Mutating a minibinder against a bacterial HTH hxlR-type domain-containing protein

Target sequence: MTKKLDYEYCKAAPMLEWMGNKWALVVLLKVSENEPVRFNELYRTIPAISEKVLSQVLRQLYTDGILDRQLYPDVPPRVEYSVSDFGKTLLPHVKALINWGRENFDQIMSNRQKNQN

Starting binder, 65 residues: GLSSDEKIFEALNAFLQFLIALLASGGNEESEEEAADNFSELENLLEEMTPEEREEFFDFLERIV

The predicted pose of the binder on its target:
Amino acid sequence: MTKKLDYEYCKAAPMLEWMGNKWALVVLLKVSENEPVRFNELYRTIPAISEKVLSQVLRQLYTDGILDRQLYPDVPPRVEYSVSDFGKTLLPHVKALINWGRENFDQIMSNRQKNQN
Amino acid sequence: GLSSDEKIFEALNAFLQFLIALLASGGNEESEEEAADNFSELENLLEEMTPEEREEFFDFLERIV
Repeated sequence: MTKKLDYEYCKAAPMLEWMGNKWALVVLLKVSENEPVRFNELYRTIPAISEKVLSQVLRQLYTDGILDRQLYPDVPPRVEYSVSDFGKTLLPHVKALINWGRENFDQIMSNRQKNQN
Repeated sequence: GLSSDEKIFEALNAFLQFLIALLASGGNEESEEEAADNFSELENLLEEMTPEEREEFFDFLERIV
């Protein structure tokens, strides 16, 4: 952060950056549908994602406190993911954003067409 | 190419990335460029879809909320 930023931008910027990473919100939504969930169970529910990308996204969401990760002492050890209490406060806003985008899709298309020249 | 399910999930991802970048675009030029790139990707994916697949995509958006 080498630029001078106002308070609102500085506070929001890191959150908006990770939320824009490919697959991040998709993975969050899919975990919320069937939590707790193991890696391979989740992988099978998201066509087009690679195992490497899914692993990276899960690590990011856990590091950011959006998902919980639980290790069970099975043989071999079993890991499960679930949406954290903090992540549960985010989910309604993600869904609201999707609804807004869906309901306004035609207007968004029209606005961008008009402003592209 | 991609199966119908793969197209729908790629489009869902592009849609979400576009919406997030759009929200951030008032903050800096980098976010505005990301919004334009993400929107173009979404447009390309939708163009590759059949009318039935497009209908399925928008129905899917309704279901996941």

In the starting model, the binder's first helix lay along the target's G20 to K30 stretch, with one end against the loop at I46, P47 and A48. The target helix running from K95 to R112 formed the other side of the site and met all three binder helices. All structures here were computed, and every effect on binding is a prediction drawn from the modelled interface, with nothing measured.

The first design carried E43I, in the binder's second helix, and was predicted to preserve affinity relative to the starting binder. Glutamate had only grazed the target's M109, whereas isoleucine rested against it. A hydrophobic side chain suits methionine, but the added contact brought no clear benefit, and the mutation was not kept.

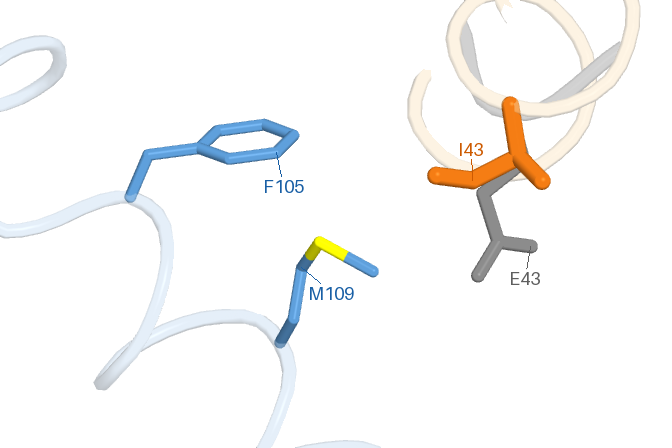
E43I, with the old side chain in gray, the new one in orange and the target's F105 and M109 in blue. The close-ups each come from a single predicted structure, whose polar contacts are dashed; the description keeps to bonds found in a majority of the models.

The L19R variant, mutated in the first helix, was predicted to engage the target far less strongly than the starting binder. Leucine had nestled against the target's L97, W100 and G101, and with arginine there was no reliable bound arrangement. Forcing a long, charged side chain into that nonpolar patch was probably too costly.

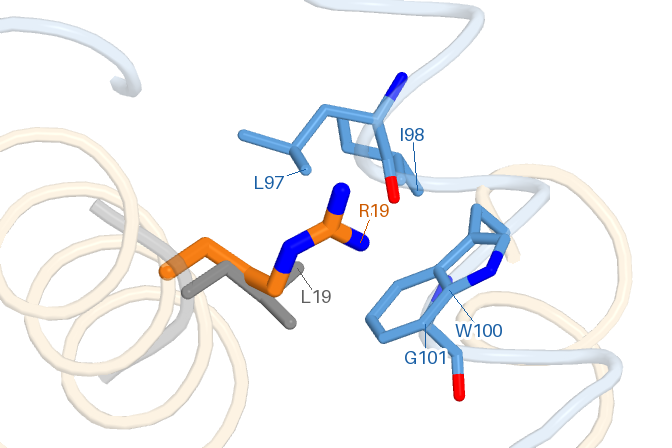
L19R laid onto the earlier design's pose, with the target's L97, I98, W100 and G101.

Next came A24L in the first helix with E41Y in the second, a pair that seemed to leave modelled complex formation unaffected. Leucine made fuller contact with the target's L16 than alanine had, while position 41 had no consistent partner before or after. The extra packing came with no net gain, so both mutations were dropped.

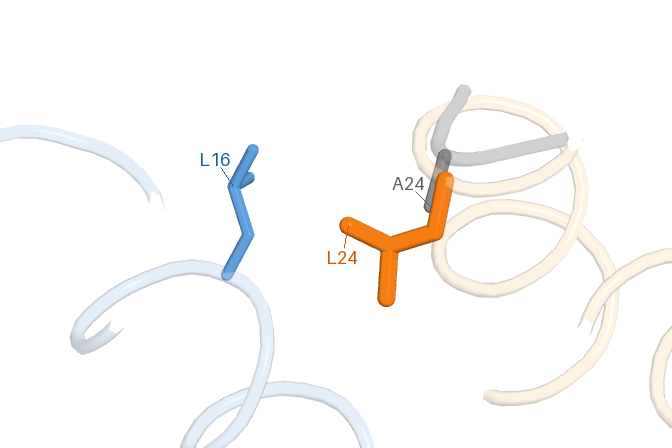
A24L beside the target's L16.

With L16R in the first helix and L42I in the second, the binder was expected to bind far less readily than the starting design. Its L16 had lain against the target's L25 and I98, and its L42 against F105, but the variant could not be placed with confidence. Burying a charge at position 16 is the likelier cause, although the two mutations were not separated.

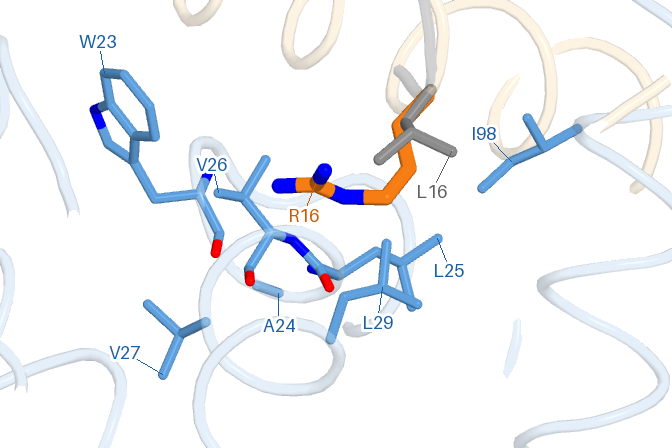
L16R laid onto the earlier design's pose, among target residues including L25, V26, L29 and I98.

Q17N, in the first helix, was predicted to leave affinity about where it started. Glutamine had hydrogen bonded to the backbone of the target's G20 and leaned on K22. Asparagine, one methylene shorter, only brushed M19 through K22, and the binder's I20 lost contact with the target's L16. Those interactions apparently mattered little, but with nothing gained, Q17 stayed.

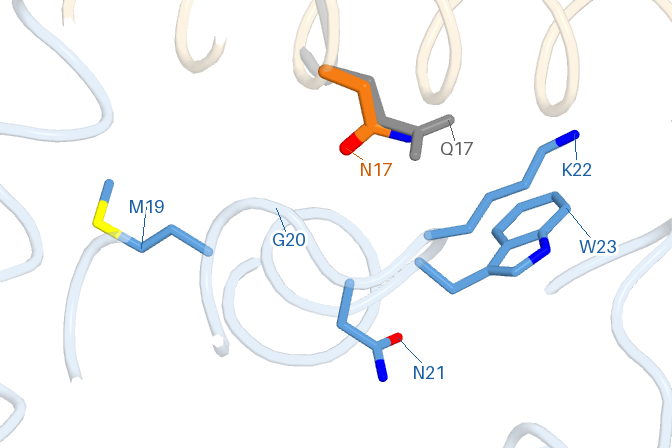
Q17N alongside the target's M19 through W23.

The E10F variant, also mutated in the first helix, engaged the target about as strongly as the starting binder in the prediction. Phenylalanine kept the contacts with the target's W23 and A48 but gave up the salt bridge to K22, which also lost touch with the binder's N13. Perhaps the charge pair was dispensable, or the ring's packing made up for it. E10 was retained.

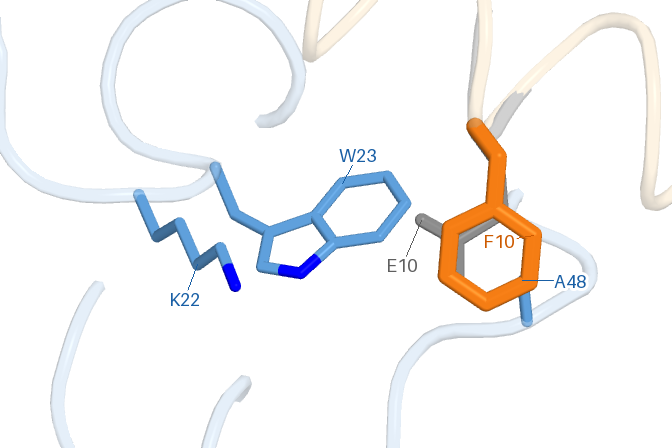
E10F with the target's K22, W23 and A48.

E6N, near the start of the first helix, seemed to disfavor modelled complex formation relative to the starting binder. Glutamate had rested on the target's P47 and A48, while asparagine touched only A48 and hydrogen bonded to its backbone. The binder's D5 also came away from P47, and its F9 from the target's V26 and I46. The new bond apparently did not repay the packing lost around it.

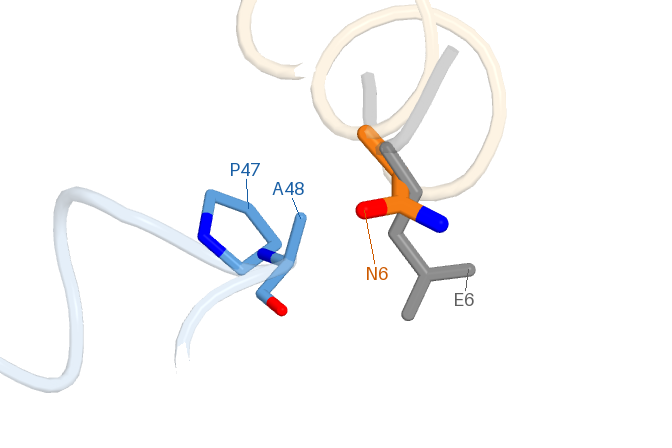
E6N next to the target's P47 and A48.

With E10D, the binder was predicted to bind less readily than the starting design. Aspartate kept the charge but lost the salt bridge to the target's K22 and scarcely reached W23 and A48. The binder's E6, Q17 and I20 lost contacts too, although its F39 gained the target's F105. Since phenylalanine had been tolerated here, reach and packing probably mattered more than charge.

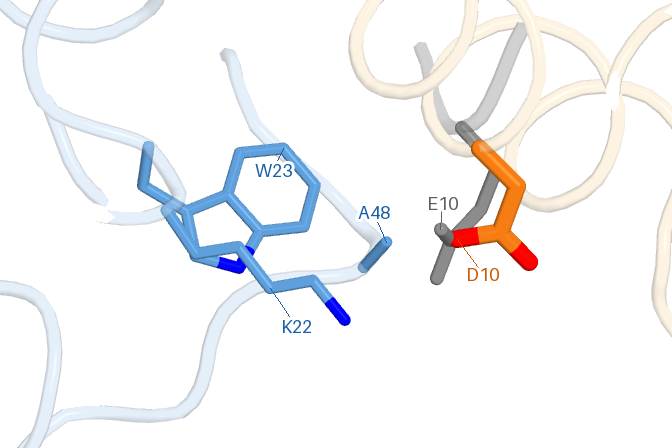
E10D with the target's K22, W23 and A48.

N13F, in the first helix, was predicted to reduce affinity compared with the starting binder. Asparagine had touched the target's K22 and W23 and hydrogen bonded to the W23 backbone, whereas phenylalanine kept only K22. The binder's F39 and S40 gained contacts among the target's F105, I108 and R112, but its D5 and E6 left the target's loop. The bulky ring may have levered that end of the helix away.

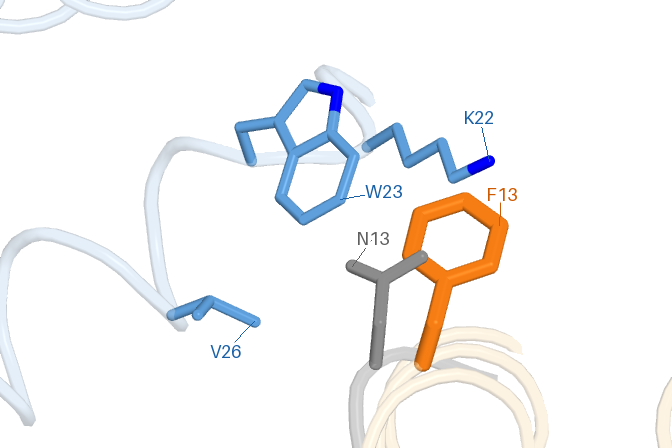
N13F beside the target's K22, W23 and V26.

The E6D variant was computed to engage the target less strongly than the starting binder, still the best design so far. Aspartate lost the target's A48 and only skimmed P47, and the binder's F9 again lost V26. Together with E6N, this suggests that glutamate's length helped seat the helix against the loop.

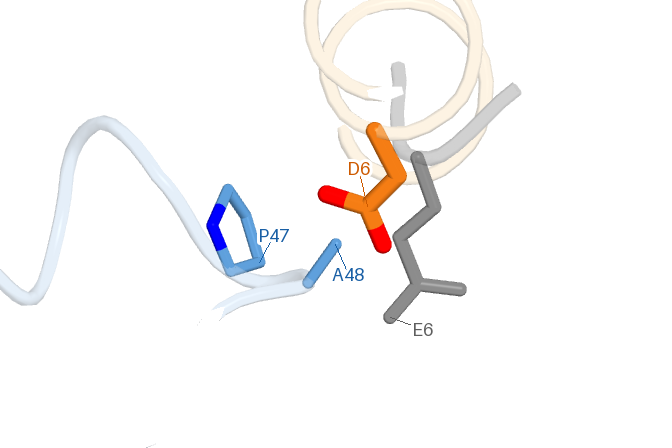
E6D next to the target's P47 and A48.

F60Y, in the third helix, seemed to favor complex formation in the model. Phenylalanine had made no lasting contact across the interface, but tyrosine hydrogen bonded to the target's K30 and E33, and the binder's L16 picked up V26. Adding a hydroxyl, which can both donate and accept hydrogen bonds, plausibly gave the ring a way to engage these charged neighbors. This became the best design so far.

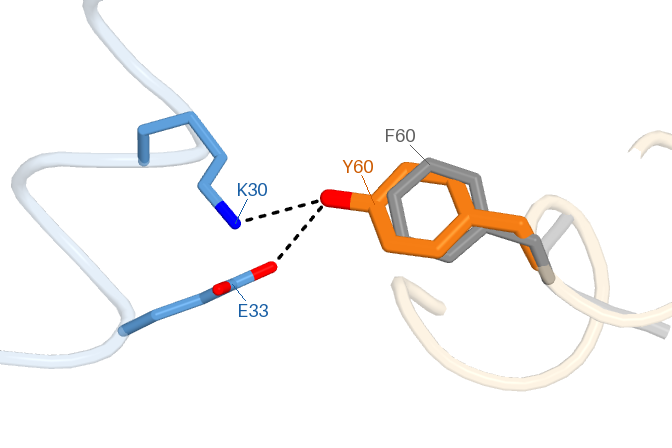
F60Y with the target's K30 and E33.

With L19I added to the F60Y design, the binder was expected to bind far less readily. Of leucine's partners on the target, L97, W100 and G101, isoleucine held only W100, and the binder's F9 lost I46. Isoleucine is just as hydrophobic but branches closer to the backbone, so this patch appears to select for shape as well.

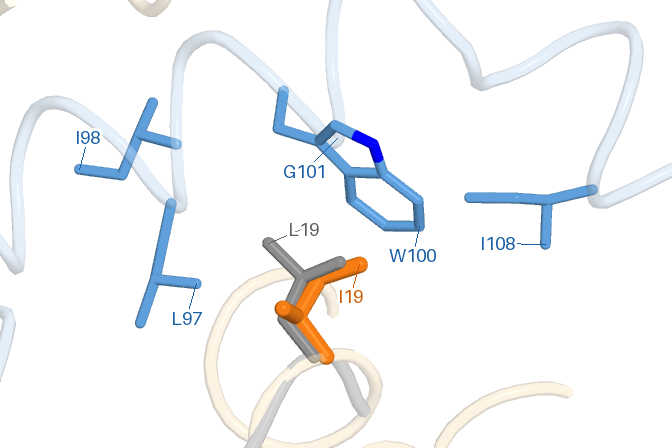
L19I among the target's L97, I98, W100, G101 and I108.

F58W, in the third helix, was predicted to roughly preserve the affinity of the best design so far. The larger ring kept the target's F105 and reached R102, while the binder's L61 lost its own contact with R102. One contact seems simply to have replaced another, and F58 stayed.

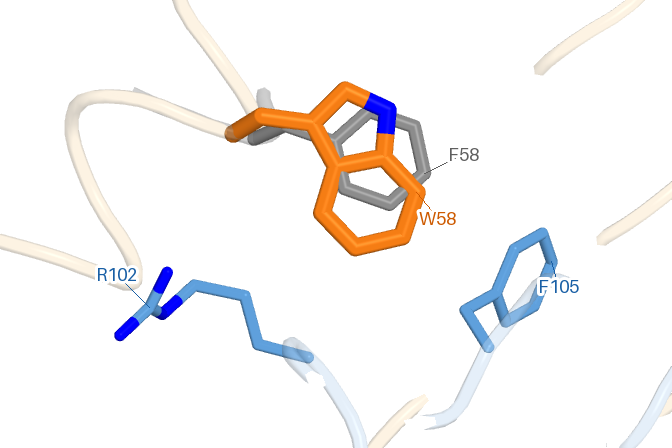
F58W beside the target's R102 and F105.

The variant with L23F in the first helix and E34D in the second was predicted to engage the target less strongly than the F60Y design. Phenylalanine kept the target's L97 and added W100, and position 34 had no regular partner in either form. The contacts do not explain the decline, and neither mutation was kept.

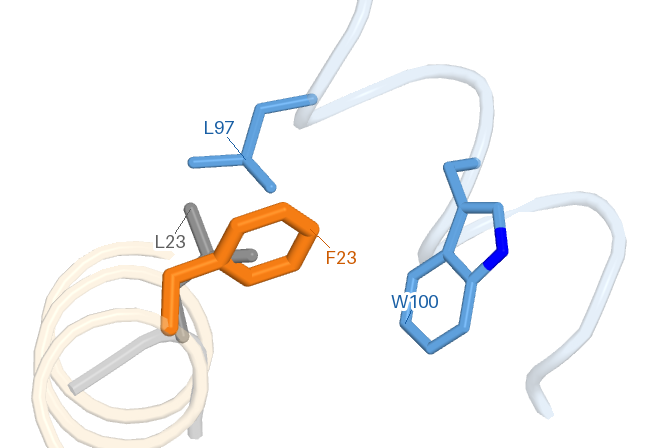
L23F with the target's L97 and W100.

F39Q in the second helix with L61Y in the third seemed to strongly disfavor modelled complex formation relative to the best design so far. F39 had lain against the target's M109 and R112, and L61 against R102, but the variant gave no trustworthy complex. Losing the aromatic surface at 39, crowding at 61, or both could have been responsible.

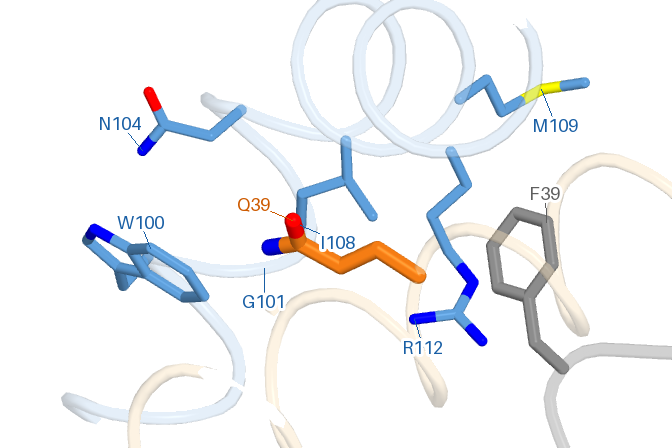
F39Q laid onto the earlier design's pose, near target residues including I108, M109 and R112.

With N13A and L23A, both in the first helix, the binder was predicted to bind more readily than the F60Y design. A13 still touched the target's K22 and W23 without the backbone hydrogen bond, A23 let go of L97, and the binder's Q17 lost its bond to G20. Across the site, the target's R112 gained a hydrogen bond with the binder's S40 and a salt bridge with E43. Smaller side chains may have let the binder settle differently, though neither mutation can be credited alone. Both were carried forward with F60Y.

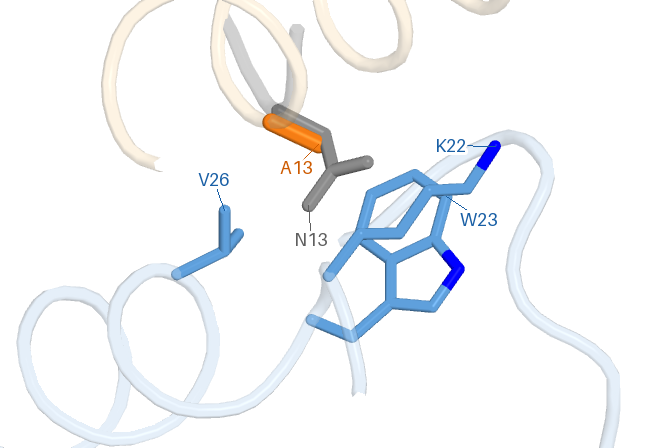
N13A beside the target's K22, W23 and V26.

F9D, in the first helix, was predicted to enhance affinity compared with that triple mutant. Phenylalanine had spread across the target's W23, V26, K30, I46 and P47. Aspartate kept W23 and I46, added A48 and hydrogen bonded to its backbone. The binder's Y60 lost its bond to K30 but packed against E33, and the I64 backbone gained a hydrogen bond to the target's K95. A carboxylate is a good acceptor for a loop's backbone NH, which may explain why a smaller, charged residue could replace a well-packed ring. The mutation was kept.

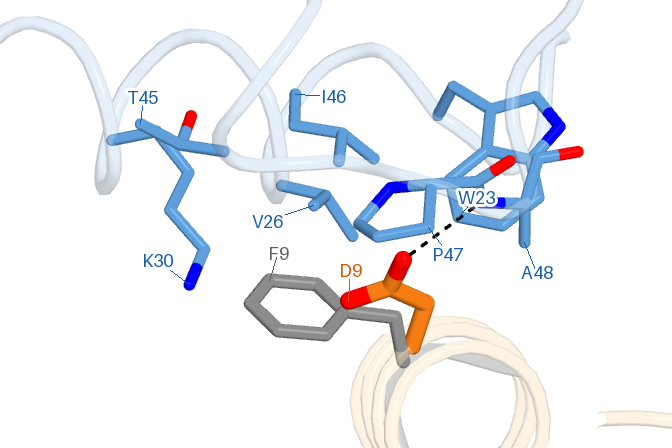
F9D with the target's W23, V26, K30 and T45 through A48.

The best design overall thus carried F9D, N13A, L23A and F60Y. It was predicted to bind far better than the starting binder, with a confidently modelled interface.

Final binder: GLSSDEKIDEALAAFLQFLIALAASGGNEESEEEAADNFSELENLLEEMTPEEREEFFDYLERIV

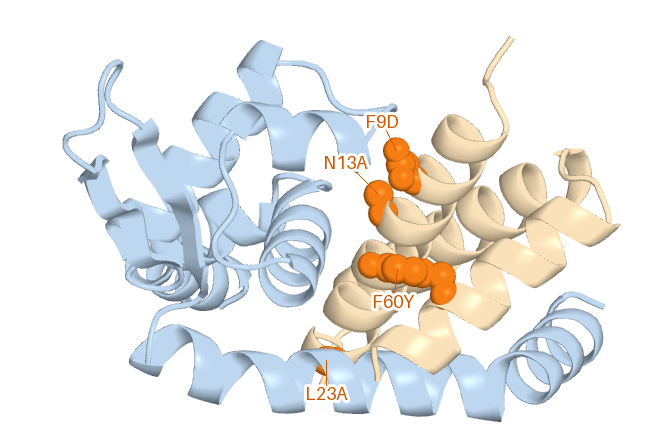
The whole final complex, with the target in pale blue, the binder in pale orange and the side chains that differ from the start as orange spheres.

For this target, the predictions favor a hydrophobic center, with the binder's L16 against the target's L25, V26, L29 and I98, and the binder's L19 against L97, I98 and W100. The evidence is clearest for leucine at 19, where even isoleucine fared badly. The binder's F39 and L61 extend the packing along the target helix and look worth keeping, though they, like its L16, were only mutated in pairs.

Around that center, the predictions favor well-placed polar groups on the binder: tyrosine at 60 facing the target's E33 and aspartate at 9 facing the A48 backbone, with S40 and E43 meeting the target's R112 in the final model. They also favor side chains long enough to reach the target at 6 and 10, and alanines at 13 and 23, taken together. They argue against arginine in the hydrophobic center, shortening the glutamates at 6 and 10, a bulky ring at 13, and assuming that more contact alone will improve a design.